# Reshaping a nanobody against an NlpC/P60 protein

An arginine projected from a helix of the target, an NlpC/P60 domain-containing protein from Streptosporangiales, offering both a positive charge and a long hydrocarbon stem. Nearby lay a tyrosine, hydrophobic strands and several loops.

Target sequence: MRGTPYSWGGGGPDGPSFGIGRGAGTRGFDCSGLAEYAWSRAGARIGGDTSAQWNAGVHVPRSQIRPGDLIFFASNPANPATIHHVGIAIDATRMVHAPFTGSTVRVDTWAGVPSREREFIGIVRPA

Starting binder, a 113-residue nanobody: EVQLVESGGGVVQPGGSLRLSCVASRIDFDTRIFAWYRQTPGNQRDWLATIITPEFTLYADSVKGRFTVSRDNAKNTVYLQMNSLRPEDTALYYCRDEVTGYWGQGTLVTVSS

Predicted complex (target, then binder):
Amino acid sequence: MRGTPYSWGGGGPDGPSFGIGRGAGTRGFDCSGLAEYAWSRAGARIGGDTSAQWNAGVHVPRSQIRPGDLIFFASNPANPATIHHVGIAIDATRMVHAPFTGSTVRVDTWAGVPSREREFIGIVRPA
Amino acid sequence: EVQLVESGGGVVQPGGSLRLSCVASRIDFDTRIFAWYRQTPGNQRDWLATIITPEFTLYADSVKGRFTVSRDNAKNTVYLQMNSLRPEDTALYYCRDEVTGYWGQGTLVTVSS
């Protein structure tokens, strides 16, 4: 409801932008565009899609999660090629993310949520 | 169109505090991301802080722990609380709507003994 709109293909190092396809009419972020903006402010270049971002730093154990870490979700958690979503950790249980078309950038609890727990594949701490 | 008006600047001694305000009008405030920047004469504007959501804020290393950005959606206002001010914080301070790129006109902060 409130917040910066999700936009498919939107966002990048300089902020929200018009997306592509269904996102072409909306200035906003997709999940990876939000992550890219946030980490560009911290001086890290993590790439513009989830595949690049999965490889943009050190993989850390879930028990060592800290604010700013990237949290990844895959349709098959045994296969990184199926990653379809990324969020930015706020704390041990919550993330800020751009969830999907029609939504807005928001904070959600992911820890303990069955669908998120099933799809959780790992955490990256950008360099 | 969008208007961003900064206020709250002034003269303060080192170690002091100021709270800056940025009032936005003519926009869907809740959908926007706001940032604070500052500028000294002859230099580029330096990014200081961004508020993405009330719970997710970003800070430049130079101000981390001293400055806090916040927003009040009911008042269409973004704040920058500046504590432990130093002479090197003397600058013209701007807010910016990161979605559209619009700037305010700036408010001057002078930190001197």

Residues were numbered sequentially along each chain, without an antibody numbering scheme. All structures and binding outcomes came from computation, and none was measured at the bench. Each step made one change to the incumbent, the best design so far, and only improvements were carried forward.

## The helix and its neighbouring loops

Step 1 made the change L58D, and predicted binding moved sharply downward. The binder's Leu58, in CDR2, had rested against Ala38 and Arg41 of the target helix, whereas the aspartate variant could not be placed reliably. An acid beside an arginine can look attractive, but nonpolar packing probably mattered more here.

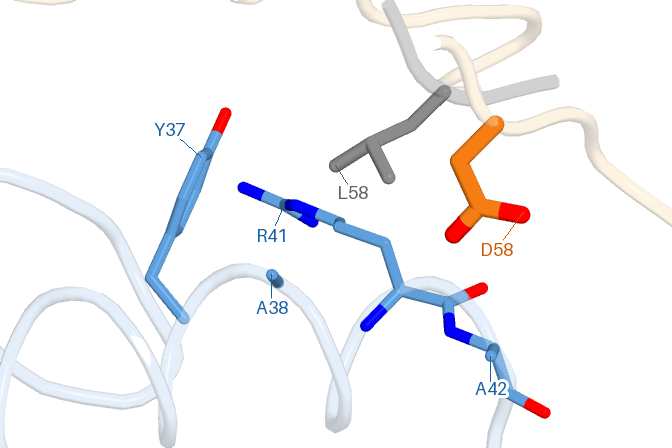
L58D, with the old side chain in gray, the new one in orange, and target residues Tyr37, Ala38, Arg41 and Ala42 in blue. In every panel, a dashed line is a polar contact in that particular model; the text goes by what most predictions agree on, which may be fewer bonds.

Carrying I52M in step 2, the binder formed a weaker modelled interaction than the incumbent did. Ile52 of CDR2 had leaned on the target's Leu34 and Tyr37, and methionine left the binding geometry uncertain. Both side chains are hydrophobic, so isoleucine's compact, branched shape may have counted.

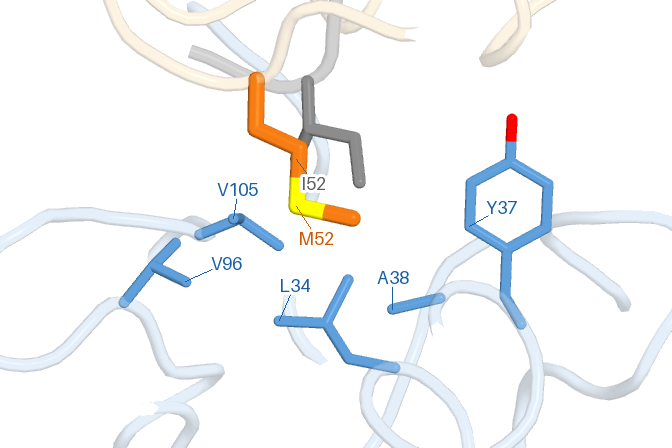
I52M beside target residues Leu34, Tyr37, Ala38, Val96 and Val105.

In step 3, I33A in the binder weakened predicted binding. Ile33 of CDR1 had touched the target's Thr4 and Phe29. No dependable structure emerged with alanine, whose lone methyl group was presumably too small to fill that space.

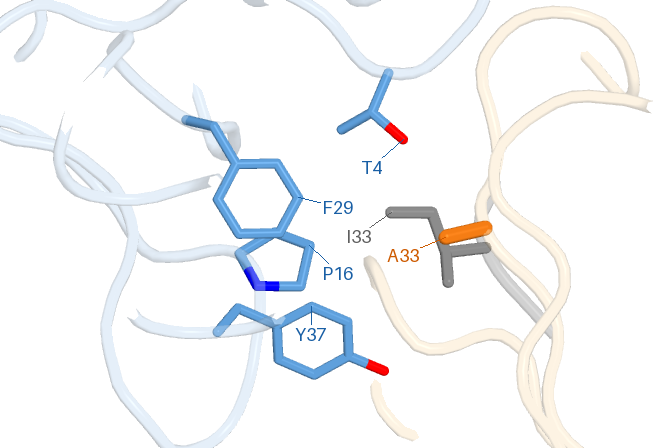
I33A among target residues Thr4, Pro16, Phe29 and Tyr37.

Introducing E98K in step 4 was predicted to lower binding greatly. Glu98 of CDR3 had formed a hydrogen bond with the target's Tyr37 and a salt bridge with its Arg41. The variant had no trustworthy placement, plausibly because lysine turned attraction to that arginine into repulsion.

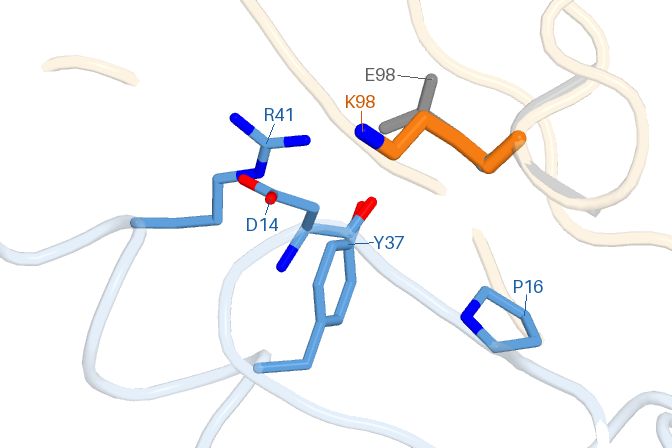
E98K laid onto the earlier design's pose, near target residues Asp14, Pro16, Tyr37 and Arg41.

Step 5 tried T31P, and the predicted direction of binding was downward. Thr31 of CDR1 had made a backbone hydrogen bond to the target's Thr4. Proline kept it and added contact with the target's Gly3, so the contacts did not explain the decline.

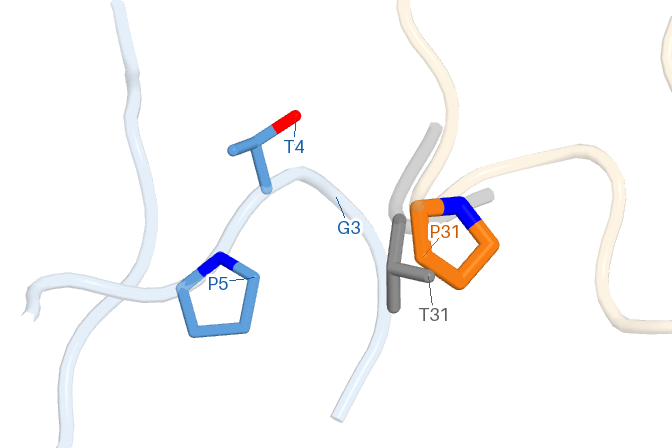
T31P next to target residues Gly3, Thr4 and Pro5.

With E98D in step 6, the computed interaction roughly matched that of the incumbent, which stayed in place. Aspartate preserved the bonds to the target's Tyr37 and Arg41, suggesting that either acid could serve. The binder's Ile33 gained contact with that tyrosine, while its Thr50 lost a hydrogen bond to it and its Ile52 parted from the target's Leu34.

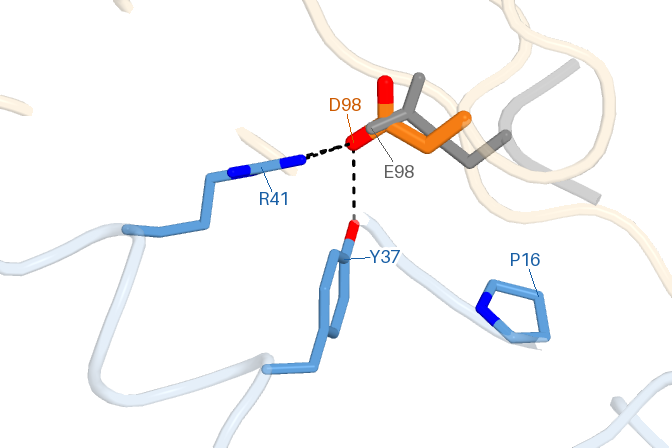
E98D with target residues Pro16, Tyr37 and Arg41.

## CDR3 and the target's Asp14 loop

In step 7, G101K strengthened predicted binding greatly, and the variant became the incumbent. Gly101 of CDR3 had made no consistent contact, but lysine donated hydrogen bonds to the backbone of the target's Asp14 and Pro16. Its long arm and charged tip seemed well suited to reaching carbonyl oxygens. Elsewhere, the binder's Asp28 gained a salt bridge to the target's Arg2, and the binder's Pro54 and Arg71 settled against the target's Met1.

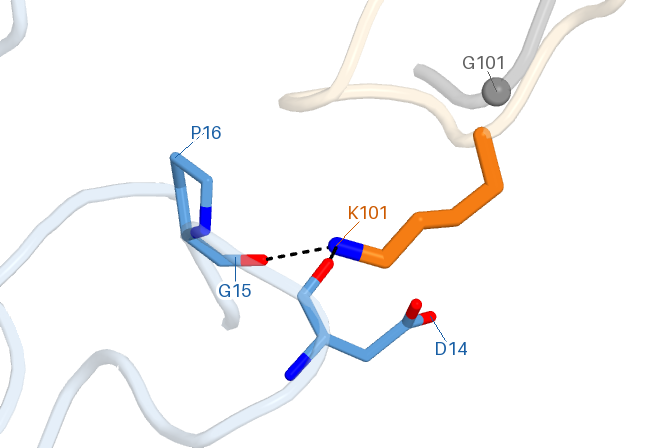
G101K beside target residues Asp14, Gly15 and Pro16.

Introducing K101Y in step 8 lowered expected binding steeply. Tyrosine kept the hydrogen bond to the target's Asp14 backbone but lost the one to Pro16, and a neutral hydroxyl was probably a poor substitute for an ammonium group. The new contacts of the binder's Asp28 and Pro54 also vanished, as did a hydrogen bond from its own Tyr37 to the target's Arg41.

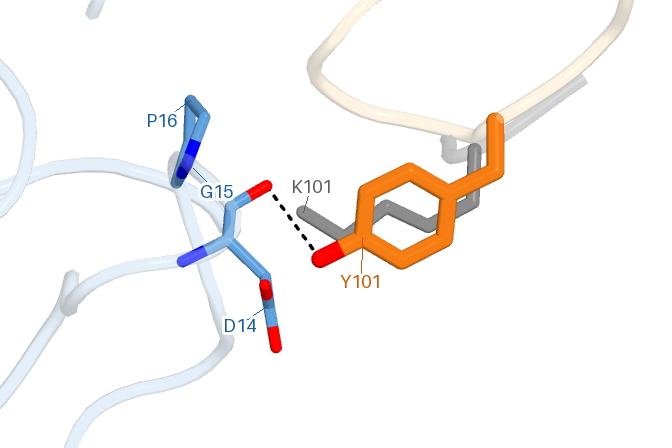
K101Y beside target residues Asp14, Gly15 and Pro16.

Step 9 brought K101M, and predicted binding went far downward. Methionine made neither of lysine's hydrogen bonds and only grazed the target's Arg27, while CDR1 contacts rearranged. Because methionine resembles lysine without the charged tip, the comparison pointed to that tip as the useful part.

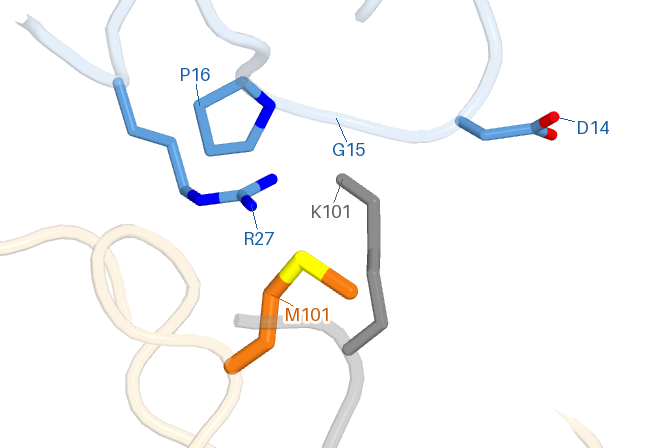
K101M with target residues Asp14, Gly15, Pro16 and Arg27.

## The hydrophobic face and the target's N-terminus

Carrying L58I in step 10, the binder was predicted to bind about as well as the incumbent, and leucine stayed. Isoleucine covered the same target residues, Ala38 and Arg41. Taken with the aspartate result, this suggested that nonpolar character mattered more than exact shape at this position.

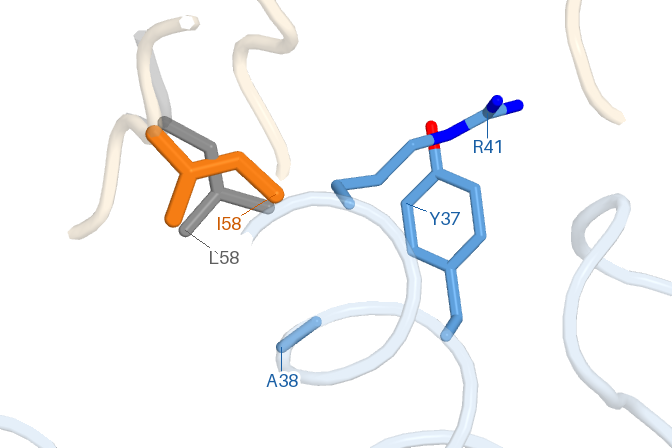
L58I near target residues Tyr37, Ala38 and Arg41.

In step 11, T31N weakened modelled binding. The binder's Thr31 had by then also been touching the target's Arg2. Asparagine traded that contact for one with Gly3 and kept the backbone bond to Thr4, while the binder's Pro54 and Arg71 lost the target's Met1. Since proline had also fallen short, threonine may have seated CDR1 better than either replacement.

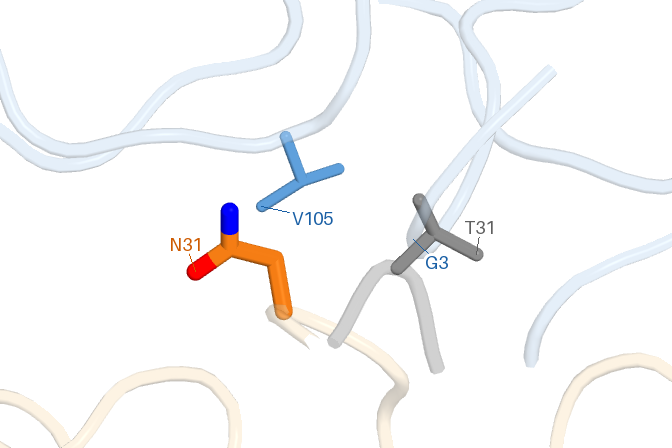
T31N, with the old binder laid onto the new pose, near target residues Gly3 and Val105.

Introducing F56H in step 12 cut predicted binding severely. Phe56 of CDR2 had nestled among the target's Ala38, Ile88, Ile90 and Val96, and the histidine variant found no convincing arrangement. A smaller, polar ring would likely pay to shed water among side chains that offered no hydrogen bonds in return.

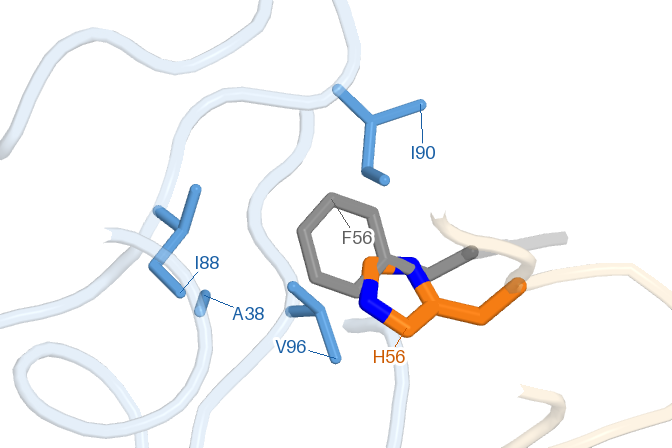
F56H laid onto the earlier design's pose, among target residues Ala38, Ile88, Ile90 and Val96.

Step 13 tested I52L, and computed binding shifted downward. Leucine still met the target's Leu34 and Tyr37, although the binder's Arg71 lost the target's Met1. The local contacts gave no clear reason, but leucine and methionine both lack isoleucine's branch next to the backbone, which may have set the fit.

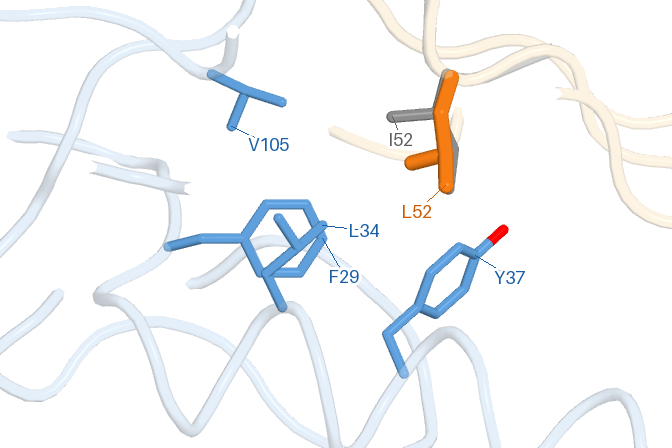
I52L beside target residues Phe29, Leu34, Tyr37 and Val105.

With F56Q in step 14, the modelled interaction was far weaker than the incumbent's. Glutamine replaced the ring that had occupied the target's hydrophobic patch, and the complex could no longer be modelled with confidence. As with histidine, polarity and lost packing were the likely causes.

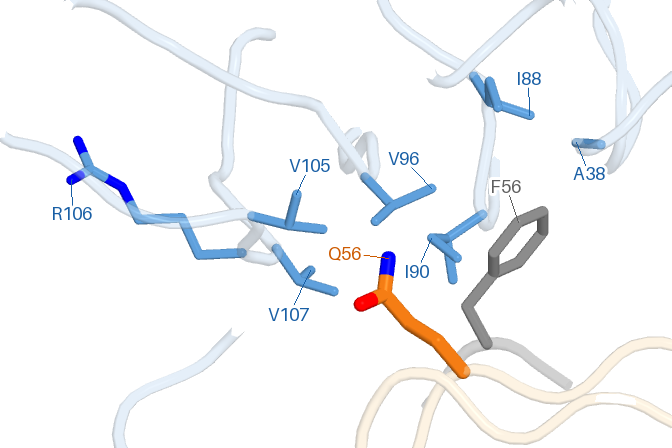
F56Q laid onto the earlier design's pose, with target residues including Ala38, Ile88, Ile90 and Val96.

## The polar rim

In step 15, R96W weakened predicted binding. Arg96 of CDR3 had sat near the like charge of the target's Arg41, but in the incumbent it also formed a salt bridge with the target's Asp14. Tryptophan found no lasting contact, and the binder's Thr50 and Lys101 lost hydrogen bonds to the target's Tyr37 and Pro16, respectively. The arginine's contribution apparently outweighed the repulsion.

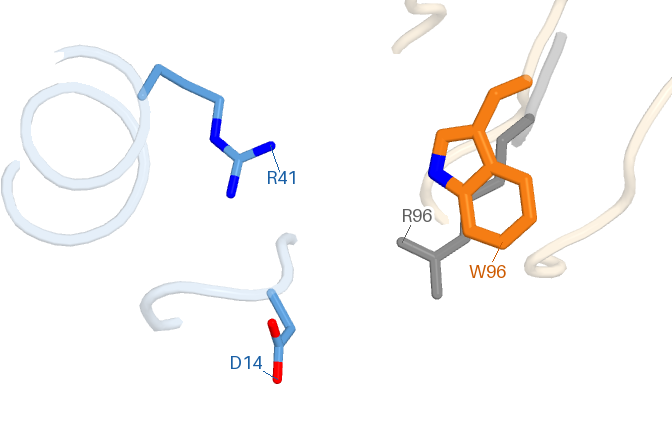
R96W with target residues Asp14 and Arg41.

Introducing V99T in step 16 raised expected binding, and the change joined G101K in the incumbent. Like valine, threonine at this CDR3 position lay against the target's Pro16 and Arg27. The binder's Ile33 also reached that proline, while its Tyr37 and Arg71 lost their target contacts. These shifts left the gain unexplained, though a hydroxyl on a similar shape may have suited a partly exposed site.

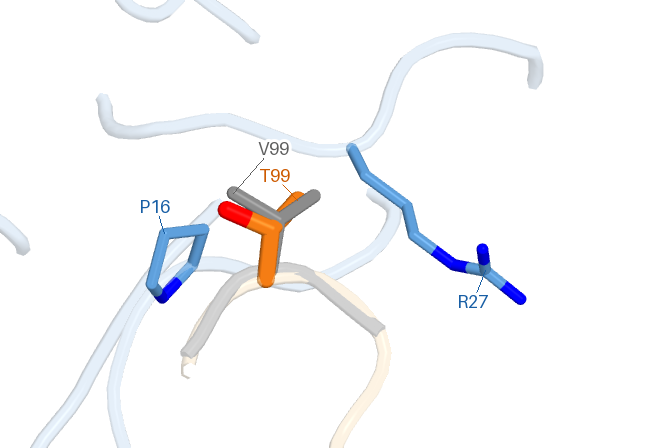
V99T next to target residues Pro16 and Arg27.

Step 17 made the change R32H, and predicted binding moved upward, giving a new incumbent. Arg32 of CDR1 had only brushed the target's Thr4, and histidine lightly touched both Thr4 and Met1. The benefit may have been indirect, since the binder's Thr31 gained contact with the target's Arg2, and framework residues Arg71 and Asn73 closed against the target's Met1.

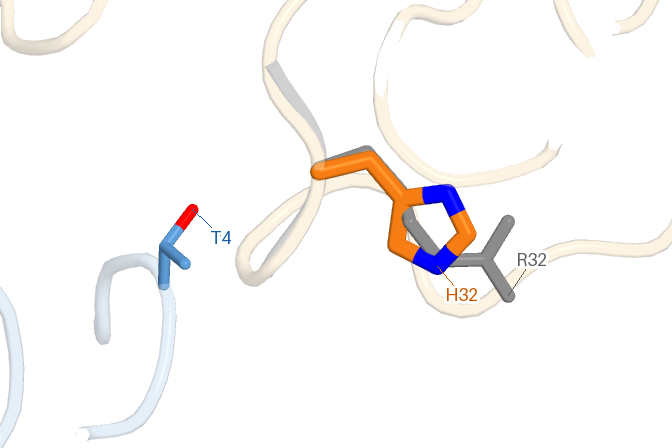
R32H near target residue Thr4.

## The helix and the adjoining strands

Carrying E98Y in step 18, the binder had a much weaker computed interaction than the incumbent. By then its Glu98 showed the hydrogen bond to the target's Tyr37 without the earlier salt bridge. The tyrosine variant could not be positioned with any certainty. Together with the lysine and aspartate results, this suggested a need for a modestly sized acid.

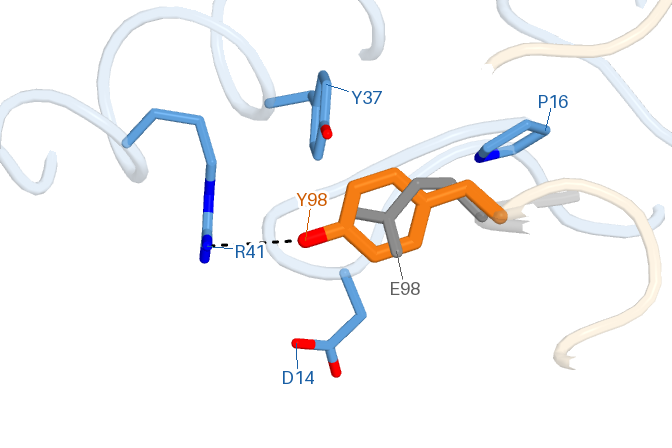
E98Y among target residues Asp14, Pro16, Tyr37 and Arg41.

In step 19, F56Y left predicted binding about as it was, and phenylalanine stayed. Tyrosine retained the target's Ile88, Ile90 and Val96 but not Ala38, and the binder's Pro54 and Arg71 slipped off the target's Met1. Unlike histidine and glutamine, it preserved a six-membered aromatic ring, which probably supplied the packing that mattered.

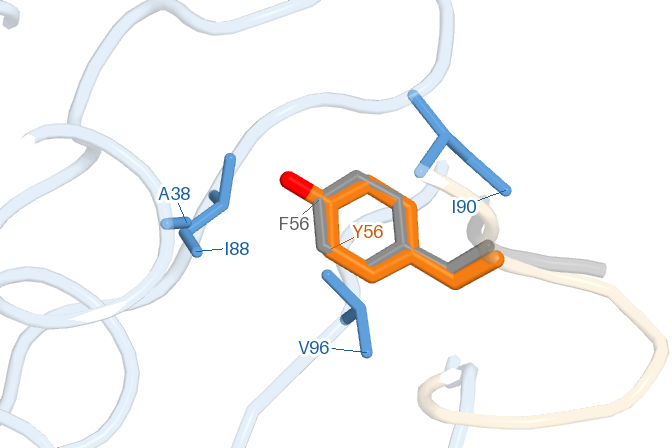
F56Y among target residues Ala38, Ile88, Ile90 and Val96.

## The whole interface

The best design combined R32H, V99T and G101K. Its interface was modelled with confidence, and it was predicted to bind far better than the starting nanobody.

Final sequence: EVQLVESGGGVVQPGGSLRLSCVASRIDFDTHIFAWYRQTPGNQRDWLATIITPEFTLYADSVKGRFTVSRDNAKNTVYLQMNSLRPEDTALYYCRDETTKYWGQGTLVTVSS

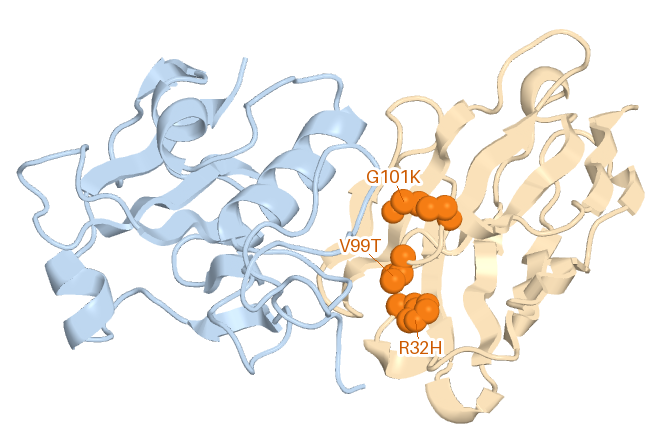
The final complex, with the target in pale blue, the binder in pale orange, and the side chains changed by R32H, V99T and G101K as orange spheres.

The predictions favored a binder with a hydrophobic CDR2: phenylalanine or tyrosine at position 56 against the target's strands, and isoleucine at 52 and leucine or isoleucine at 58 against its helix. In CDR3 they favored an acid at 98 facing the target's Tyr37 and Arg41, arginine at 96 near its Asp14, threonine at 99, and lysine at 101 to reach the backbone of its Asp14 and Pro16. In CDR1 they preferred Thr31, His32 and Ile33.

The choices to avoid in the binder, by the same predictions, were histidine or glutamine at 56, aspartate at 58, lysine or tyrosine at 98, and loss of the positive charge at 96 or 101. Shrinking its Ile33, reshaping its Ile52 or replacing its Thr31 with proline or asparagine was also disfavored.